# Mutating a minibinder against adenylate kinase

The target was a bacterial adenylate kinase: MIIVLFGAPGVGKGTQAAILAEKLNIAHLSTGDAFRAAIKNATPVGVLAKSYVDAGALVPDDVVARIVEETMEAPSFANGCILDGFPRTRAQADALQQLLAAKGLAVTCVVNLNVDDETIIHRLLARGREDDKEDIIRYRLDVYNKETAPLLEFYDGAGLLTSVDGLGTVEDVNERILAAIAVRQ

The starting binder was a 91-residue miniprotein: SDYDEILEFFDKPMKIIIEKFKIVKNNNASDESKEYLYKFMLQFFYWLEDDDDDDDDDDDSHSHSDDEKEFYKSLKGKRFALIKMMMDLDQ

Every structure and binding outcome here was computed, and none was measured.

## K39R, K76R and M87K

The first mutant combined K39R, K76R and M87K. The binder's Lys39 had rested on target Leu58, Lys76 near target Arg129, and Met87 against target Asp135, Ile136 and Tyr139.

Once these mutations were made, the predicted interaction was strengthened, and this became the running best. Arg39 kept its contact, Arg76 packed against Arg129 despite their like charges, and Lys87 traded Ile136 for a salt bridge with Asp135. Either new interaction may have contributed, but neither was tested alone.

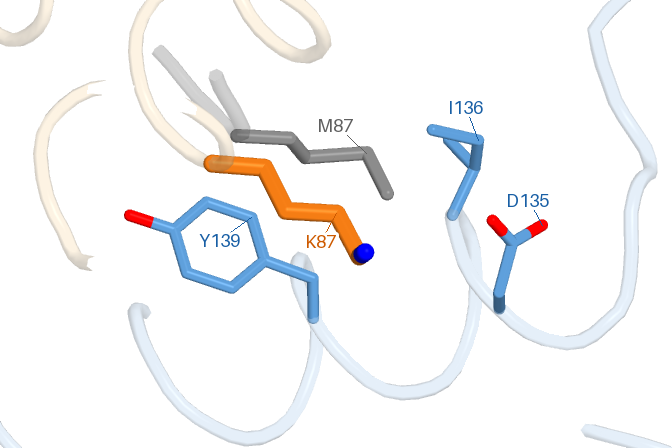
M87K beside target Asp135, Ile136 and Tyr139, with the old side chain gray, the new one orange and target residues blue. Here and below, any dashes link polar atoms that lie close in one sampled model; the text follows the consensus of the predictions, so the two can differ.

## P13Y, Y38N and K84R

Next came P13Y, Y38N and K84R. The binder's Pro13 had touched target Val53, Tyr38 had hydrogen-bonded to target Tyr139, and Lys84 had grazed target Ile136.

Modelling suggested essentially unchanged binding, so the running best stayed. Tyr13 gained a hydrogen bond to target Asp54, the shorter Asn38 lost the one to Tyr139, and Arg84 remained peripheral. Perhaps gain and loss cancelled.

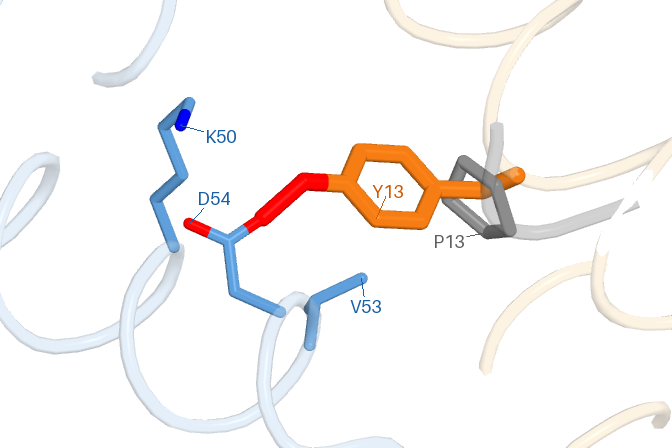
P13Y with target Lys50, Val53 and Asp54.

## F40M, F44R and D53G

F40M and F44R replaced two rings on the binder's second helix, both touching target Val53, with Phe40 also covering Gly56 through Leu58. D53G removed a loop aspartate bonded to the backbone of target Gly12.

The change was neutral for predicted binding and was not kept. Met40 lost Val53 and Gly53 lost the bond, but Arg44 reached the backbone of target Ala57, possibly compensating.

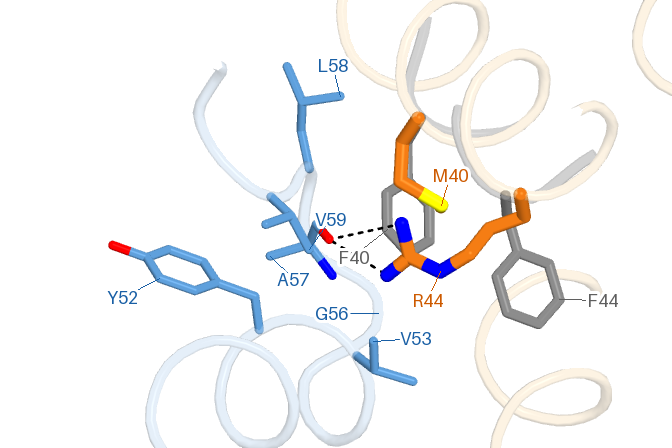
F40M and F44R with target Val53, Gly56, Ala57 and Leu58.

## K20R, W47F and D51P

This mutant carried K20R, W47F and D51P. The binder's Lys20 had bonded to the backbone of target Gly56, Trp47 had sat against target Phe35, Val59 and Val64, and Asp51 had hardly reached the enzyme.

These mutations yielded a tighter predicted binder and were carried forward. Arg20 added a bond to the backbone of target Ala55, Phe47 kept the hydrophobic contacts, and Pro51 met target Ser30 and Asp33. The binder's Asp53, Asp54 and Asp55 gained polar contacts with target Arg129, Arg140 and Thr15, respectively, so the combination may have seated the acidic loop better.

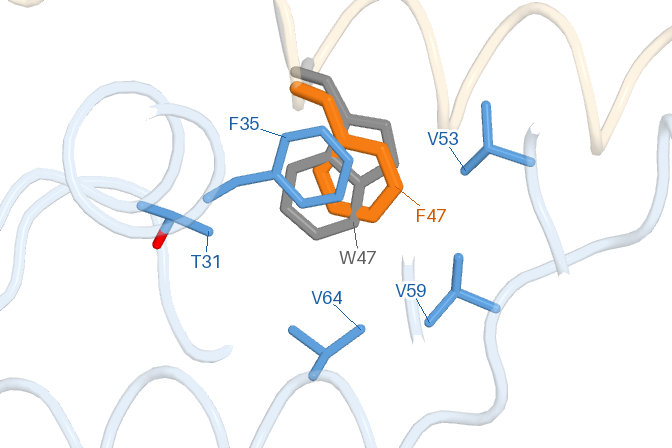
W47F among target Phe35, Val59 and Val64.

## I6K, F47V and K87Q

Then came I6K, F47V and K87Q. The binder's Ile6 had lain against target Arg36 and Lys40, Phe47 against the hydrophobic patch around target Phe35, and Lys87 against target Asp135 and Tyr139.

Upon these mutations, the complex was predicted to form less readily, and they were dropped. Lys6 held no lasting contact, Val47 lost target Val59 and Val64, and Gln87 lacked the salt bridge. Valine was probably too short for the patch, and lysine may have been repelled by its positive neighbours.

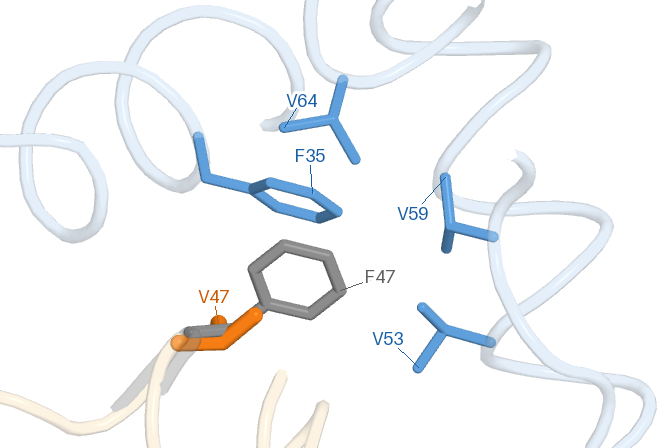
F47V facing target Phe35, Val59 and Val64.

## E49Q, D54E and R76P

E49Q, D54E and R76P altered three charged binder residues. Glu49 had formed a salt bridge with target Arg88, Asp54 had bridged target Arg127 and Arg140, and Arg76 had leaned on target Arg129 and Asp131.

With these in place, the modelled interaction was undermined, and the running best stood. Gln49 and Glu54 made none of those bridges, while Pro76 kept only Arg129. Glutamate retained the charge at 54, so reach may have mattered too, and proline may have strained the third helix.

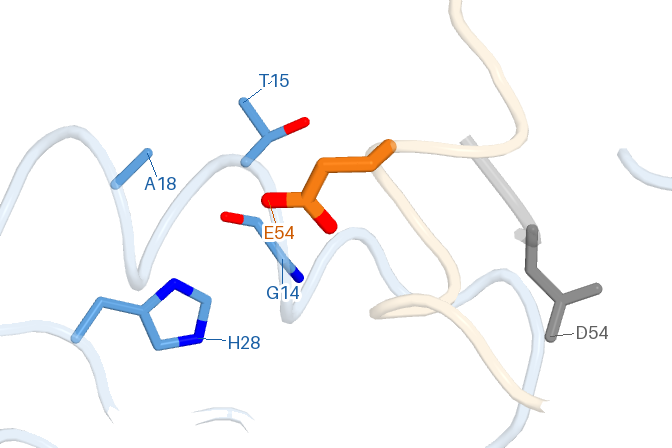
D54E near target Gly14 and Thr15, with the old binder laid onto the new pose.

## F10M, D52E and M86F

The next mutant combined F10M, D52E and M86F. The binder's Phe10 had contacted target Phe35 and Arg36, Asp52 had brushed target Gly14, and Met86 had rested on target Tyr139.

The calculation suggested far poorer binding, and the mutant was discarded. Met10 lost Phe35, Glu52 had no stable partner, and Phe86 kept its contacts, while binder Tyr38 lost its bond to Tyr139. These modest differences did not explain so large a drop.

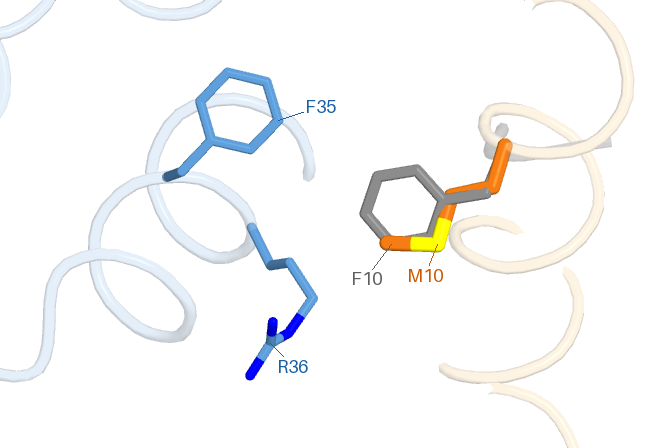
F10M beside target Phe35 and Arg36.

## I6V, P13A and F44I

I6V, P13A and F44I each made a binder side chain smaller. Ile6 had touched target Arg36 and Lys40, while Pro13 and Phe44 had both met target Val53.

The change helped predicted binding, giving a new running best. Val6 and Ile44 kept their partners, and Ala13 only skimmed Val53, so the contacts offered no clear explanation. One possibility was that replacing proline, which lacks a backbone hydrogen-bond donor, steadied the first helix.

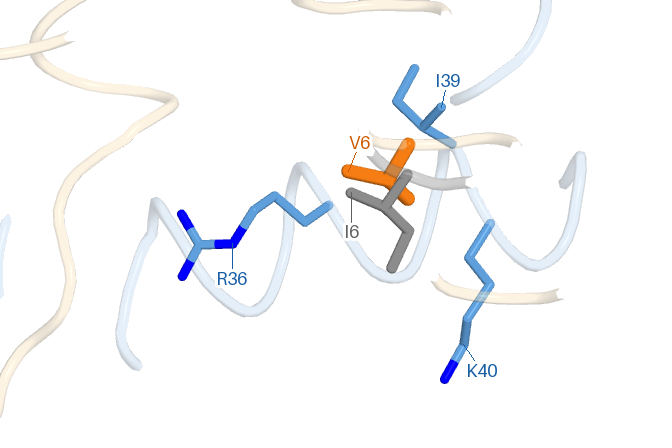
I6V with target Arg36, Ile39 and Lys40.

## F9V, F71Y and K87M

F9V, F71Y and K87M followed. The binder's Phe9 had spanned target Phe35, Ile39, Lys50 and Val53, Phe71 had touched target Arg36, and Lys87 had paired with target Asp135.

These yielded a binder predicted to match the running best, which was retained. Val9 kept only Ile39 and Lys50, Tyr71 hydrogen-bonded to Arg36, and Met87 regained target Ile136. The salt bridge at 87 thus appeared dispensable, at least in this combination.

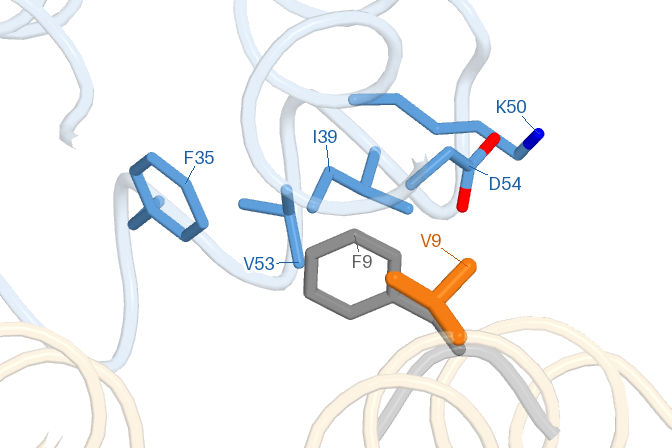
F9V with target Phe35, Ile39, Lys50 and Val53.

## V6L, D50S and D58N

V6L enlarged the binder residue lying against target Arg36 and Lys40. D50S and D58N removed two loop charges, of which Asp50 had grazed Arg36 and Asp58 had held no regular contact.

The modelled complex formed about as readily, and nothing was carried forward. Leu6 added target Ile39, while Ser50 and Asn58 stayed largely unengaged. Apparently the loop did not need every negative charge.

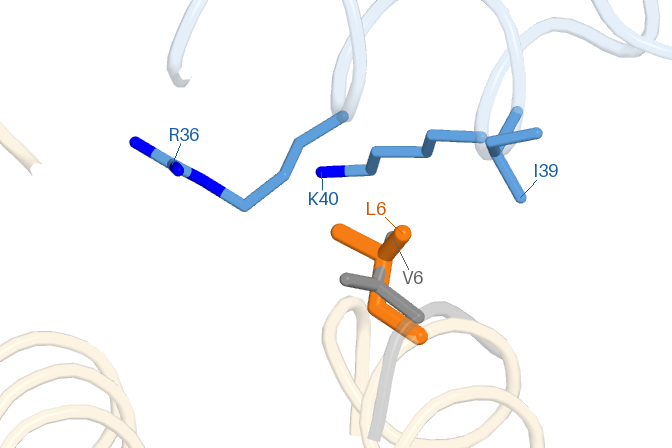
V6L beside target Arg36, Ile39 and Lys40.

## V6I, R20M and R39K

Here the mutations were V6I, R20M and R39K. The binder's Val6 had touched target Arg36 and Lys40, Arg20 had bonded to target Gly56, and Arg39 had lain on target Leu58.

Once they were made, the predicted interaction was preserved, leaving the running best in place. Ile6 and Lys39 kept the same partners, while Met20 could not make the hydrogen bond, which therefore seemed to contribute little.

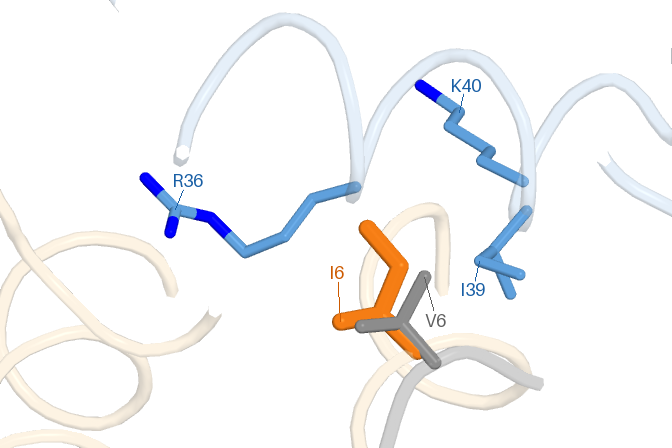
V6I facing target Arg36, Ile39 and Lys40.

## V6A, F40M and R76D

This mutant brought together V6A, F40M and R76D. The binder's Val6 had met target Arg36 and Lys40, Phe40 had covered target Val53 and Gly56 through Leu58, and Arg76 had touched target Arg129 and Asp131.

Modelling suggested poorer binding, so the mutant was set aside. Ala6 fell out of steady contact, Met40 lost Val53 and Ala57, and Asp76 scarcely reached Arg129 despite its complementary charge. Because F40M had appeared in a neutral mutant, positions 6 and 76 were plausible suspects, although Arg44 might have masked its cost there.

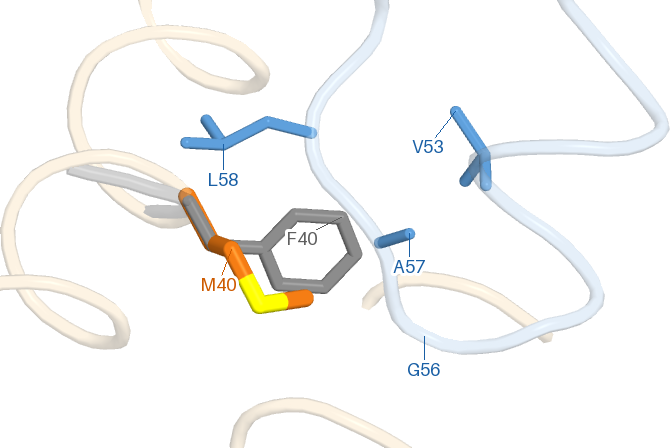
F40M over target Val53, Gly56, Ala57 and Leu58.

## D2E, L48A and D55E

Next were D2E, L48A and D55E. The binder's Asp2 had touched target Lys40, Leu48 had brushed target Arg36, and Asp55 had bonded to the backbone of target Gly12, Gly14 and Thr15.

The change was neutral for computed binding and was not adopted. Glu2 formed a salt bridge with Lys40, Ala48 stayed marginal, and Glu55 lost the backbone bonds. The new bridge may have offset that loss.

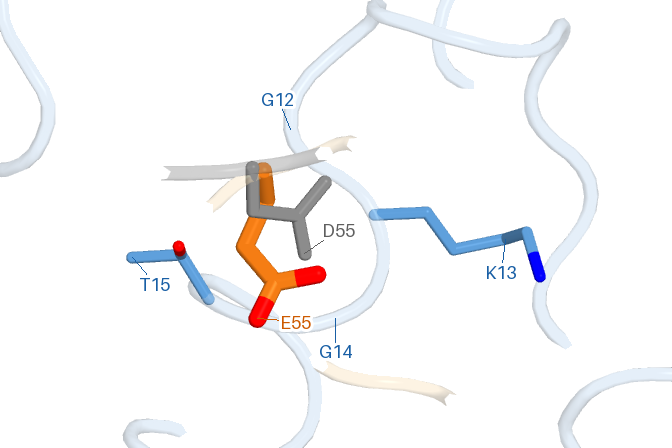
D55E beside target Gly12, Lys13, Gly14 and Thr15.

## Y46L, F47Y and K87L

Another mutant combined Y46L, F47Y and K87L. The binder's Tyr46 had leaned on target Arg88, Phe47 on target Phe35, Val59 and Val64, and Lys87 on target Asp135 and Tyr139.

The result was a binder predicted to be equivalent, so the running best remained. Leu46 kept Arg88, Tyr47 kept Phe35 and Val59, and Leu87 kept Tyr139. Unlike valine, an aromatic ring at 47 still reached Val59, which may explain the tolerance.

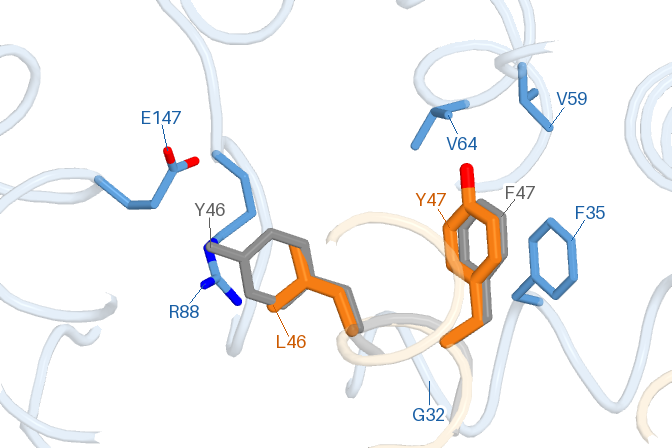
F47Y and Y46L with target Phe35, Val59, Val64 and Arg88.

## F40W, I44F and L75Y

F40W, I44F and L75Y each added bulk to the binder. Phe40 had covered target Val53 and Gly56 through Leu58, Ile44 had shared Val53, and Leu75 had touched target Arg36.

Upon these mutations, the complex was expected to form less readily, and they were not kept. Trp40 bonded to the backbone of target Ala57 but lost Val53, while Phe44 and Tyr75 kept their partners. Binder Lys12 and Ile16 lost their packing, so crowding may have outweighed new salt bridges elsewhere.

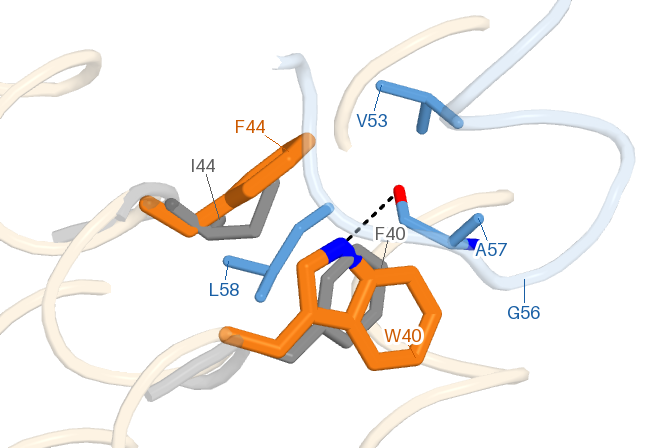
F40W and I44F with target Val53, Gly56, Ala57 and Leu58.

## K12S, P51A and I83A

K12S, P51A and I83A trimmed three binder residues. Lys12 had touched target Asp54, Pro51 had met target His28, Ser30 and Asp33, and Ile83 had lain against target Ile136, Tyr139 and Arg140.

With these in place, the predicted interaction was preserved, and the running best held. All three new residues made only glancing contact, but fresh packing by binder Phe45, Phe80 and Lys84 may have compensated.

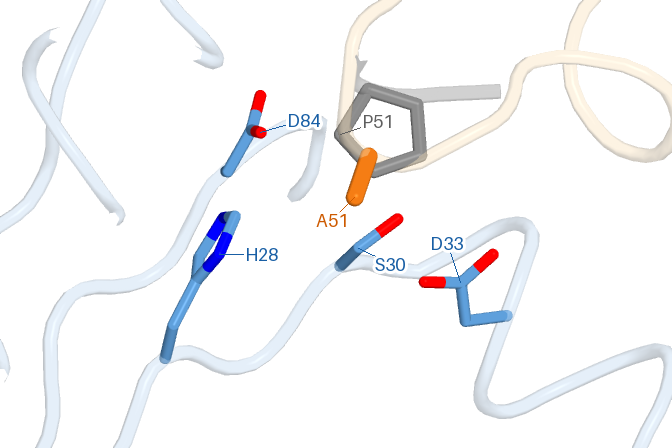
P51A with target His28, Ser30, Asp33 and Asp84.

## The overall best and what the target favored

The overall best carried I6V, P13A, K20R, K39R, F44I, W47F, D51P, K76R and M87K, and was predicted to bind far better than the start.

Its sequence was: SDYDEVLEFFDKAMKIIIERFKIVKNNNASDESKEYLYRFMLQIFYFLEDPDDDDDDDDDSHSHSDDEKEFYKSLRGKRFALIKMMKDLDQ

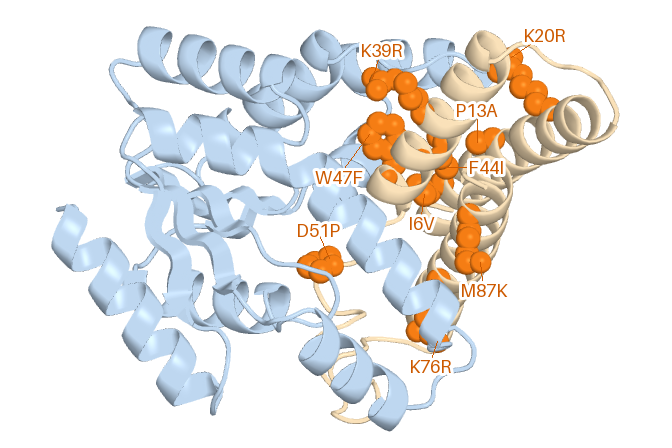
The whole final complex, with the target pale blue, the binder pale orange and side chains that differ from the start as orange spheres.

So what did this target want? Mutations always came in threes, so each lesson was an inference. The predictions favored valine, isoleucine or leucine at binder position 6, against target Arg36 and Lys40, and an aromatic ring at 47, against target Phe35 and Val59. The best design also packed Phe10 against target Phe35, and Phe40 and Ile44 around target Val53, with Ala13 nearby.

In the binder's loop, the predictions favored well-placed acids, with Glu49 facing target Arg88, and Asp54 facing target Arg127 and Arg140. On the third helix they favored keeping Arg76 and Met86, whereas binder positions 20, 39 and 87 tolerated alternatives.

The predictions argued against combinations that put lysine or alanine at binder position 6, valine at 47, or proline or aspartate at 76, and against those that broke the salt bridges of Glu49 and Asp54 or put larger rings at 40 and 44. Above all, they disfavored F10M, D52E and M86F together.